# Design review: a nanobody against a Sphingomonas peptidase-domain protein

The target is a Sphingomonas protein containing a peptidase S24/S26A/S26B/S26C domain, and the binder is a 122-residue nanobody. All structures and changes in binding described here are computed predictions, not measurements.

Target sequence: MDDRQIIKAAWDAGRVTREQLAEALGVSVPSIGRLLREERQLKARERDAAFALIGVTKDIPEARRIPIIGLIAAGSWADAVQEPLGHTWTIKGGKNAFALRIDGDSMDRIALPGTSVVIDPDDRALLDGKQYAVMNELGEATFKTFRTDPARFEPASNNPRHKTITIGEDGFSIIGRAVEAVTDL

Starting nanobody: QVQLQESGGGLVQAGGSLRLSCAASGSISSFLSMGWYRQAPGKEREFVATIFNGGSTSYADSVKGRFTISRDNAKNTVYLQMNSLKPEDTAVYYCAVFGLGPGFPRKAKDYWGQGTQVTVSS

Here is the predicted structure of the unmutated complex.
């Protein structure tokens, strides 16, 4: 639920007035009106002030320590997960999240080599324009962008050696949805 | 084993409409997409429409604007609403399900129905 919708529900219920919100956020009453109609964005300090005013405590996602997996180095998935390259912290990717290290240019339109990409292995919904870790029939893991018309996994790379996987013609396995990139500098 | 039950085919005059249904059942860990392909006599099977588990859809250019794919997630059933039918839409229509097998990484596997005949008379 959008934070603006939470504030609107409190206003609809009569728990707060627009004048009270305007005073708490330090903005005009018409600005509150635009906020309640979702016609402007809610700034972080405004959200904090509004939530304090209406007594909302939002559940904060718990940060988790997740392994960084280097698939190429291990030769198999089972071996790779027993010797992770390291660990990172995330609030994304769900309870079974892990990270894959990018060890080349397979995702160079999106992230630099050496980036760890957080994967949600339980999010298997295919949405146009989203990125996924997939494995070809040879056991090679790569990052692809899912596209429709035709249904395919396109390379996220400028290197032409990375091939499109055409759904219905090529074999593949799904590793999971790429949800976050973490780069050490 | 995945079992696919197709229905809704038949004979219709040009300009008419038909609605195809395909219900999927059986042991598969999840469905990735469900869709329709067709094969006219003497031709290769061609893609018609697919709906993905995330809700995205894909259509062949020849059917865009005339055909609509939809899914009832509770019934694992896909529908193809075919409007403004033309004689060139005459074909056997096959339900196709792309699913994910057990294990990790999950291997994609396709399943096919036996087909339903659609005949559009002029």
């Amino acid at each position: 639920m959008d934070d603006r919708q939470i504030i609107k529900a409190a206003w609809d219920a009569g728990r707060v007035t627009r004048e009270q919100l305007a005073e708490a956020l330090g903005v005009s009453v018409p600005s509150i009106g635009r906020l309640l109609r979702e016609e402007r964005q809610l700034k972080a300090r405004e959200r904090d002030a509004a939530f304090a005013l209406i007594g909302v405590t939002k559940d904060i996602p718990e940060a988790r320590r997740i392994p960084i997996i280097g698939l190429i180095a291990a030769g198999s998935w089972a071996d790779a997960v027993q010797e992770p390259l390291g660990h990172t912290w995330t609030i994304k990717g769900g309870k079974n999240a892990f990270a894959l290290r990018i060890d080349g240019d397979s995702m160079d339109r999106i992230a630099l080599p050496g980036t760890s990409v957080v994967i949600d292995p339980d999010d298997r919904a295919l949405l146009d324009g989203k990125q996924y870790a997939v494995m070809n029939e040879l056991g090679e893991a790569t990052f692809k962008t899912f596209r429709t018309d035709p249904a395919r996994f396109e390379p996220a790379s400028n290197n032409p050696r990375h091939k499109t996987i055409t759904i219905g013609e090529d074999g593949f396995s799904i590793i999971g949805r790429a949800v976050e990139a973490v780069t050490d500098l | 084993q995945v079992q696919l039950q197709e229905s809704g085919g038949g004979l219709v005059q040009a300009g008419g409409s038909l609605r195809l249904s395909c219900a999927a059942s059986g042991s598969i860990s999840s469905f990735l997409s469900m869709g329709w392909y067709r094969q006219a006599p003497g031709k290769e099977r061609e893609f018609v429409a697919t709906i993905f588990n995330g809700g995205s859809t894909s259509y062949a250019d020849s059917v865009k604007g005339r055909f609509t794919i939809s899914r009832d997630n509770a019934k694992n059933t896909v529908y193809l609403q075919m409007n403004s039918l033309k004689p060139e839409d005459t074909a056997v229509y096959y339900c196709a399900v792309f699913g994910l097998g057990p294990g990790f990484p999950r291997k994609a596997k396709d399943y096919w129905g036996q087909g339903t005949q659609v005949t559009v008379s002029s």

Numbering is sequential along each chain and follows no antibody scheme.

In the starting design, binder CDR3 lies along the target strand F172–I175, with R106 and A108 making backbone hydrogen bonds to target I174 and F172. Binder F104 sits among target W77, F98, P121 and I175, while binder L32 and F52 share target L126. CDR2 adds hydrogen bonds to the target loops around R124 and D149.

Each step edits the reference, meaning the best design so far, and is compared with it.

## The CDR2 face

Step 1 makes G54Y, at a binder glycine that grazes target A125, L126 and L127. Predicted affinity decreases sharply, and the variant has no reliable pose. With CDR2 so close to the target loop, there may be no room for a ring, or the turn may need glycine's flexibility.

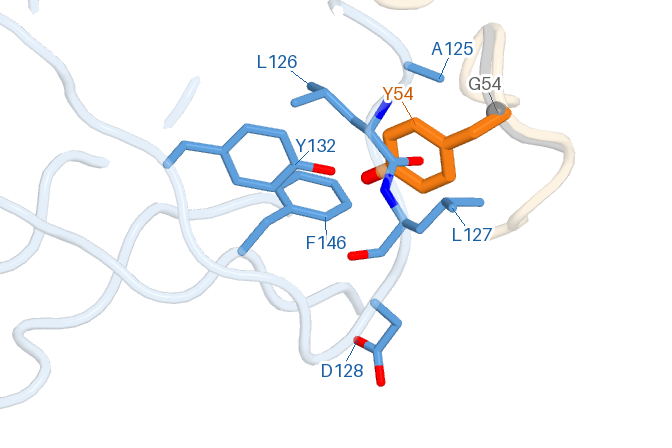
G54Y is overlaid on the earlier pose near target A125–D128, with the old side chain gray, the new one orange and target residues blue. These views use one predicted model apiece and draw its polar contacts as dashes; the discussion ignores those that don't recur across predictions.

Step 2 combines F52Y/K107F. Binder F52 packs against target L126, F146 and A151, and binder K107 just brushes target F172 and S173. The pair scores far below the reference, and its placement is uncertain. A hydroxyl may be hard to bury in the nonpolar surroundings of position 52, though K107F could also be responsible.

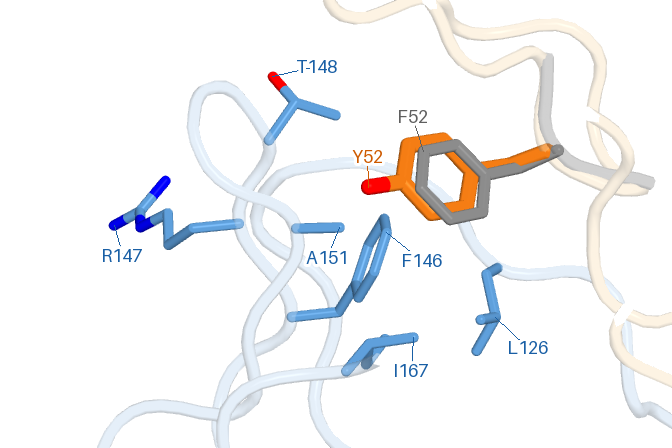
F52Y is overlaid on the earlier pose among target L126, F146, A151 and I167.

In step 3, G54S/S58R changes the same glycine and a binder serine that hydrogen-bonds to both the side chain and backbone of target D149. Predicted affinity decreases, with no dependable pose to inspect. Arginine complements aspartate in charge, but it may be too long to reproduce serine's close hydrogen bonds. The loss of glycine is an equally possible cause.

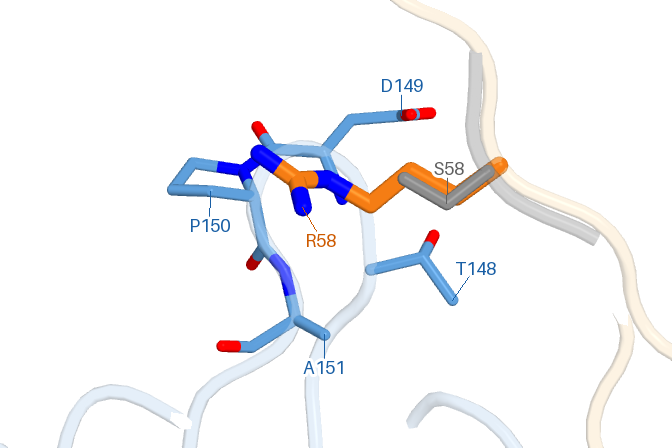
S58R is overlaid on the earlier pose beside target T148–A151.

Step 4 is Y59D, at a binder residue whose backbone hydrogen-bonds to target D149. The variant scores about level with the reference and is not kept. The hydrogen bond no longer appears, and the new aspartate sits near the like charge of D149. These contacts look less favorable, so they do not explain the unchanged result.

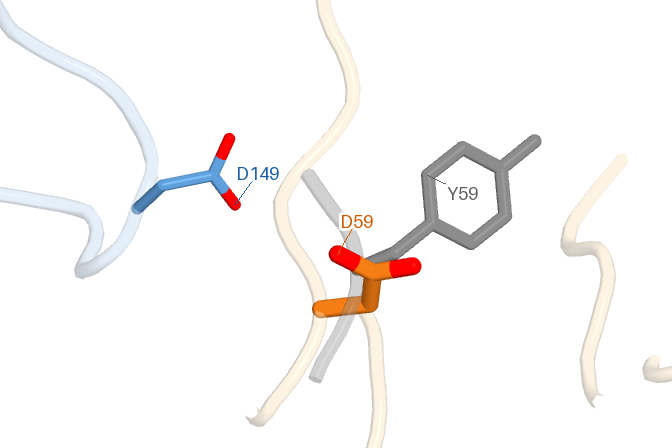
Y59D is shown beside target D149.

## CDR3 and its neighbors

Step 5 pairs G54P/P105V, replacing the CDR2 glycine and a binder proline that rests on target M135 and I175. The result is a large decrease in predicted affinity, without a credible pose. One edit restricts a flexible backbone and the other frees a restricted one, so either loop could lose its shape.

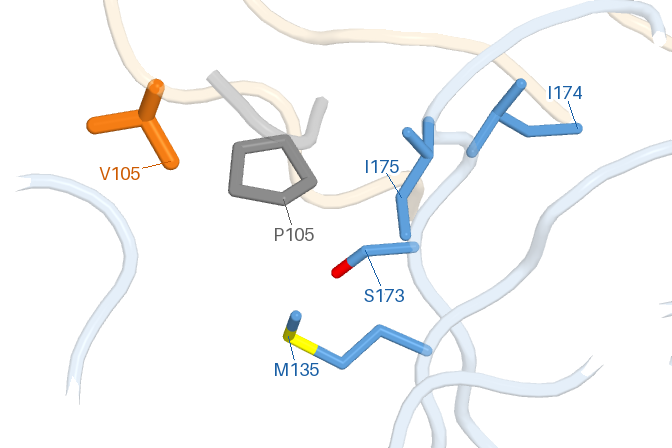
P105V is overlaid on the earlier pose near target M135 and S173–I175.

Two binder leucines change in step 6, L32F/L100P. L32 contacts target L126 and F172, and L100 contacts target R124 and I174. This design scores far below the reference and cannot be placed with confidence. Phenylalanine may crowd the first site, or proline may bend CDR3 away from the second.

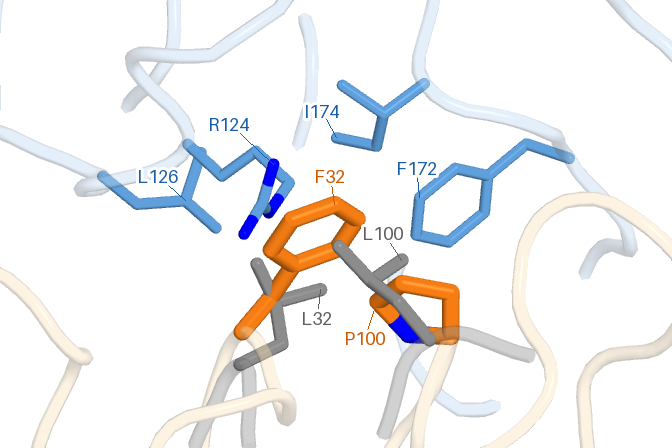
L32F/L100P is overlaid on the earlier pose with target R124, L126, F172 and I174.

Step 7 tries F104Y/A108H. Binder F104 occupies the pocket of target W77, F98, P121 and I175, while binder A108 packs against target F172 and pairs with its backbone. Predicted affinity decreases, and the pose is in doubt. Both edits bring larger, more polar groups to nonpolar contacts, and either could account for the loss.

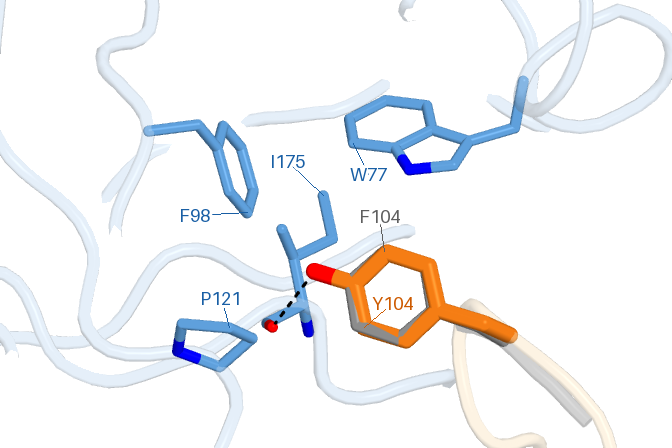
F104Y is shown with target W77, F98, P121 and I175.

Step 8 makes D110S, at a CDR3 residue with no persistent target contact. It scores above the reference and is carried forward. The serine makes no persistent contact either, so the interface does not explain the gain. Removing a negative charge might help near a site with several aspartates, or might change the shape CDR3 prefers.

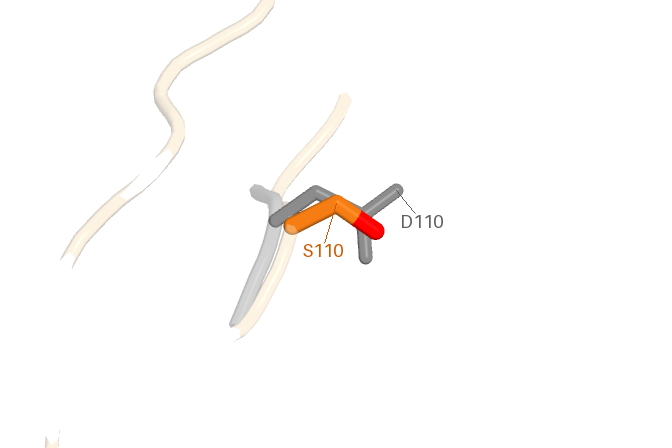
D110S is shown with no target residue close enough to draw.

Step 9 applies F98R/F104W. Binder F98 now rests on target I167, and binder F104 still occupies the W77 pocket. Predicted affinity decreases steeply, and no trustworthy pose emerges. Arginine puts a charge against an aliphatic side chain and tryptophan demands more room in the pocket, but their effects cannot be separated.

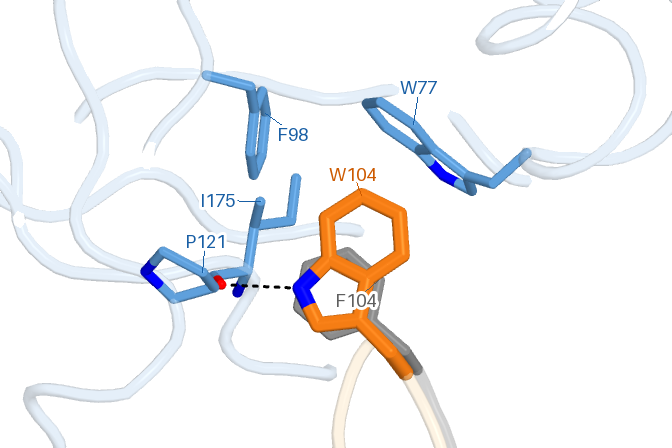
F104W is shown among target W77, F98, P121 and I175.

## The flanks of CDR2 and CDR3

Step 10 introduces T57I/G99K at two binder positions that lack steady contact with the target. Predicted affinity increases, and both edits join D110S in the reference. Binder I57 lightly touches target T148 and D149, while K99 has no lasting contact. Binder S56 gains a hydrogen bond to the backbone of target D128, and binder S58 takes over from F52 in packing against target T148. A small reseating of CDR2 may be the benefit, though neither edit can be credited alone.

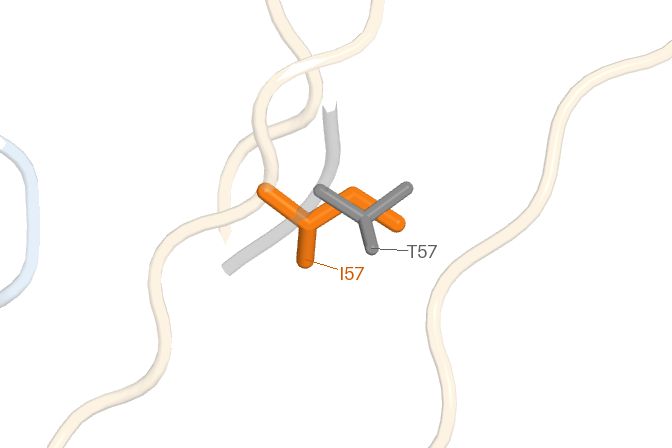
T57I is shown with no target residue near enough to draw.

Step 11 is A108L, at the binder alanine that packs and backbone-pairs with target F172. The variant scores far below the reference. Leucine keeps both interactions, and binder F47 and R106 gain contacts with target P150 and P121, respectively. However, binder L32 loses target F172 and I174, and binder F52 loses target L126. The extra bulk probably wedges the neighboring hydrophobic contacts apart.

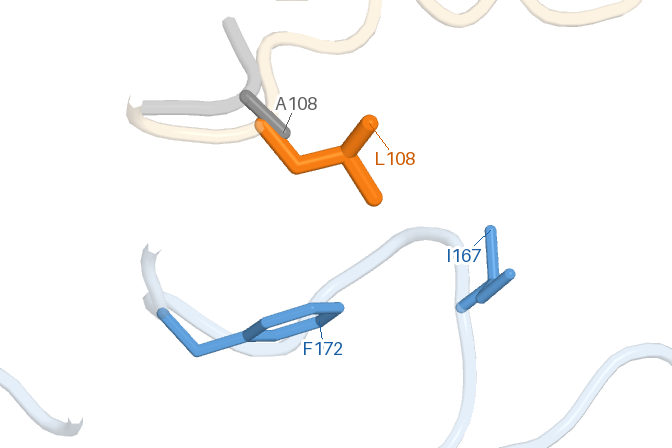
A108L is shown beside target I167 and F172.

In step 12, S56I replaces the binder serine that hydrogen-bonds to the backbone of target D128. Predicted affinity decreases. Isoleucine packs against target T148 but cannot make that bond. Binder L32 also loses target F172 and I174, and binder F52 loses target I167. A small polar side chain seems to seat this edge better than a branched hydrophobic one.

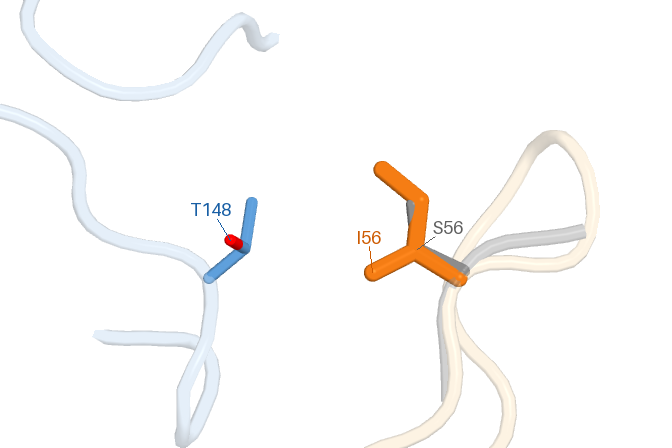
S56I is shown near target T148, with the old binder overlaid on the new pose.

Step 13 makes N53L. The binder asparagine hydrogen-bonds to the backbones of target R124 and L126 and lies against target A125. The edit brings a large decrease in predicted affinity. The pose shifts, leaving leucine only glancing contacts with target D12, A13 and R124. Binder F98 and S110 gain contacts with target F172 and G168, respectively, but binder L32 and F52 lose hydrophobic partners. Since leucine is close to asparagine in size, the missing amide is the likely cause.

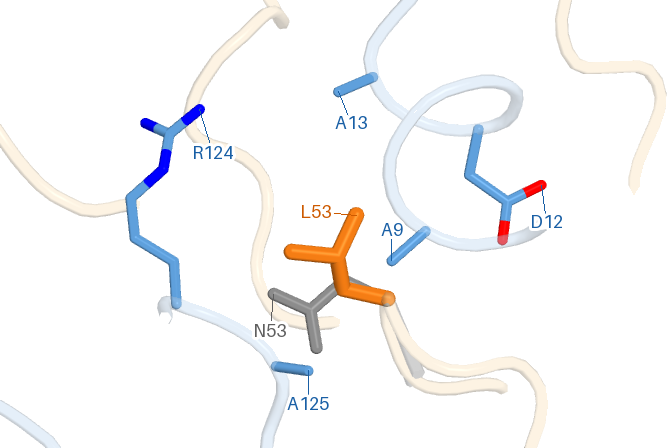
N53L is shown with target D12, A13, R124 and A125, with the old binder overlaid on the new pose.

## Around target W77 and I174

Step 14 combines G103W/F104L. Binder G103 has no stable target contact, and binder F104 sits among target W77, F98, P121 and I175. The pair scores above the reference and is carried forward. Leucine keeps the same pocket partners, while W103 makes no stable contact. Binder Y37 reaches target G168, binder P105 trades target I175 for S173, and binder N53 stops packing against target A125. The pocket evidently accepts an aliphatic residue, but the gain could come from its fit or from tryptophan's effect on the loop.

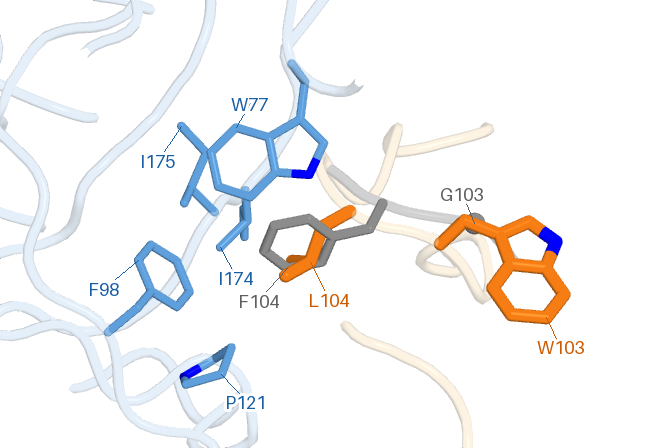
G103W/F104L is shown with target W77, F98, P121, I174 and I175.

Step 15 is L100A, at the binder leucine lying against target R124 and I174. Predicted affinity decreases greatly. Alanine holds neither contact, and the pose moves. New contacts form through binder G54 and P105, but binder L32, Y37 and F52 lose target F172, G168 and I167, respectively. Leucine's reach probably helps hold CDR3 in place on the target.

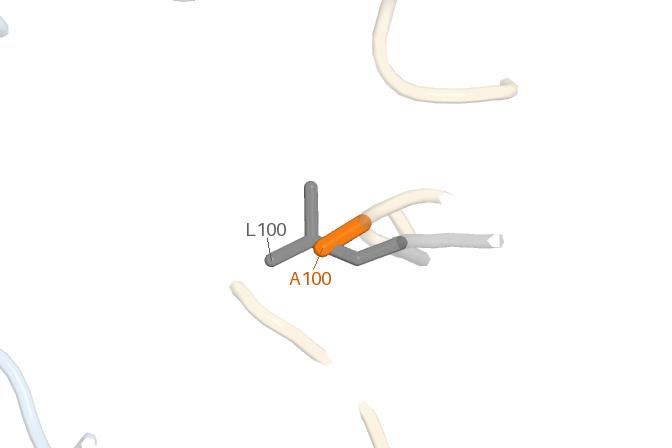
L100A is shown with the old binder overlaid on the new pose and no target residue close enough to draw.

Step 16 tries L32W/G54I. Binder L32 packs against target L126, F172 and I174, and binder G54 skims target A125 and L127. The design scores far below the reference. Tryptophan contacts target L126, F153, I167 and I174 and hydrogen-bonds to the backbone of target R124, while isoleucine meets target A125. Yet position 32 no longer packs against target F172, binder N53 loses its bond to target R124, and binder Y37 and F52 each lose a partner. Added bulk at either position may displace better interactions than it creates.

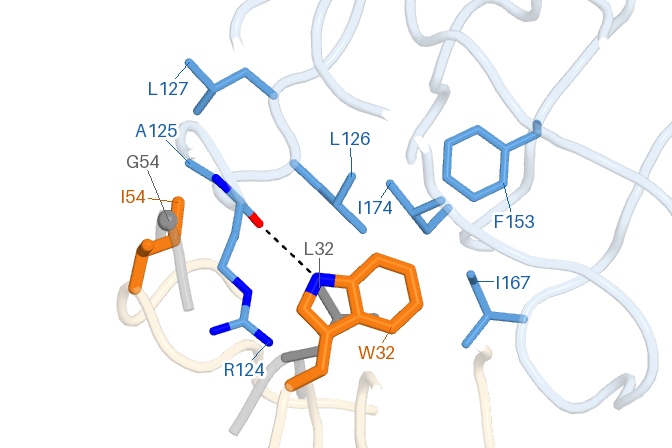
L32W/G54I is shown with target R124–L127, F153, I167 and I174.

Step 17 makes L104W/A108L, changing the binder leucine in the target W77 pocket and the binder alanine against target F172. Predicted affinity decreases by a wide margin. Tryptophan retains the pocket contacts and adds a hydrogen bond to the backbone of target I175, and L108 remains paired with target F172. Binder L32, Y37 and N53 lose contacts with target F172, G168 and R124, respectively. A108L alone caused a large decrease in step 11, so this result says little about tryptophan itself.

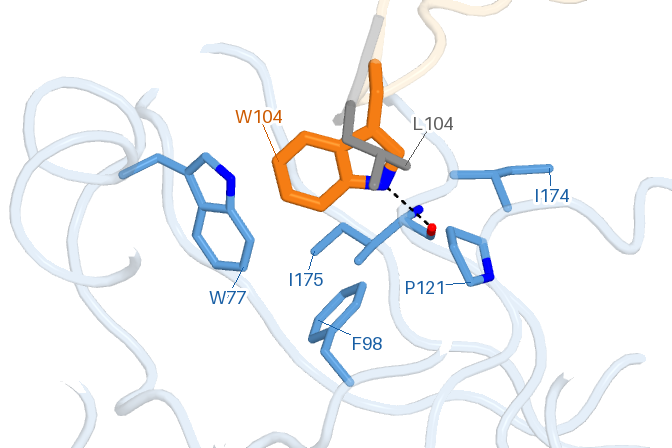
L104W is shown among target W77, F98, P121, I174 and I175.

## The resulting complex

The best design is the step 14 reference, carrying T57I/G99K/G103W/F104L/D110S. It scores far above the start, and its predicted interface is confident.

Final nanobody: QVQLQESGGGLVQAGGSLRLSCAASGSISSFLSMGWYRQAPGKEREFVATIFNGGSISYADSVKGRFTISRDNAKNTVYLQMNSLKPEDTAVYYCAVFKLGPWLPRKAKSYWGQGTQVTVSS

Of the edited residues, only L104 makes a substantial target contact, which suggests that much of the gain is indirect. The final model also has salt bridges from binder K64 to target D149 and from binder R106 to target D122, although R106 remains near the like charge of target R124.

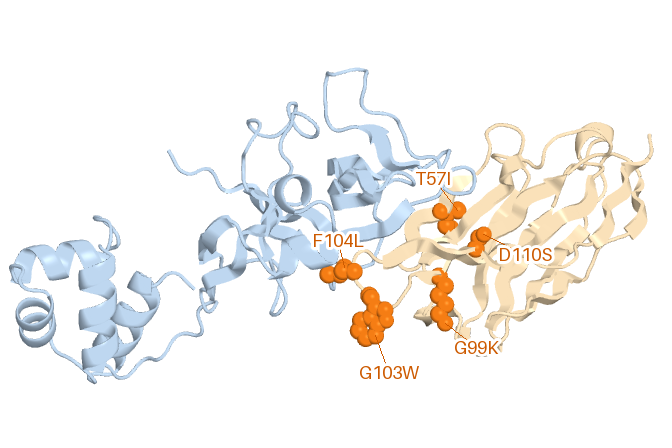
The final complex shows the target in pale blue, the binder in pale orange and the side chains that differ from the start as orange spheres.

## What this target wants

The predictions favor a CDR3 that pairs with the backbones of target I174 and F172 through binder positions 106 and 108, with a small side chain at 108. They favor leucine at binder 100, against target R124 and I174, and a nonpolar residue at binder 104 in the W77 pocket, where leucine or phenylalanine fits. Binder L32, F52, F98 and P105 complete the hydrophobic contact in the best design, though none was edited alone.

Along CDR2, the predictions favor short hydrogen-bonding side chains: binder N53 and S56 toward the backbone of the target R124–D128 loop and, less certainly, S58 toward target D149. Glycine is the safest choice at binder 54, since every variant replacing it scores lower, although only tyrosine was tried alone.

The changes to avoid are extra bulk at binder 54 or 108, shortening L100, and hydrophobic replacements for N53 or S56. The predicted gains all come from steps that change peripheral positions (57, 99, 103 and 110) while keeping the central packing and strand pairing largely intact.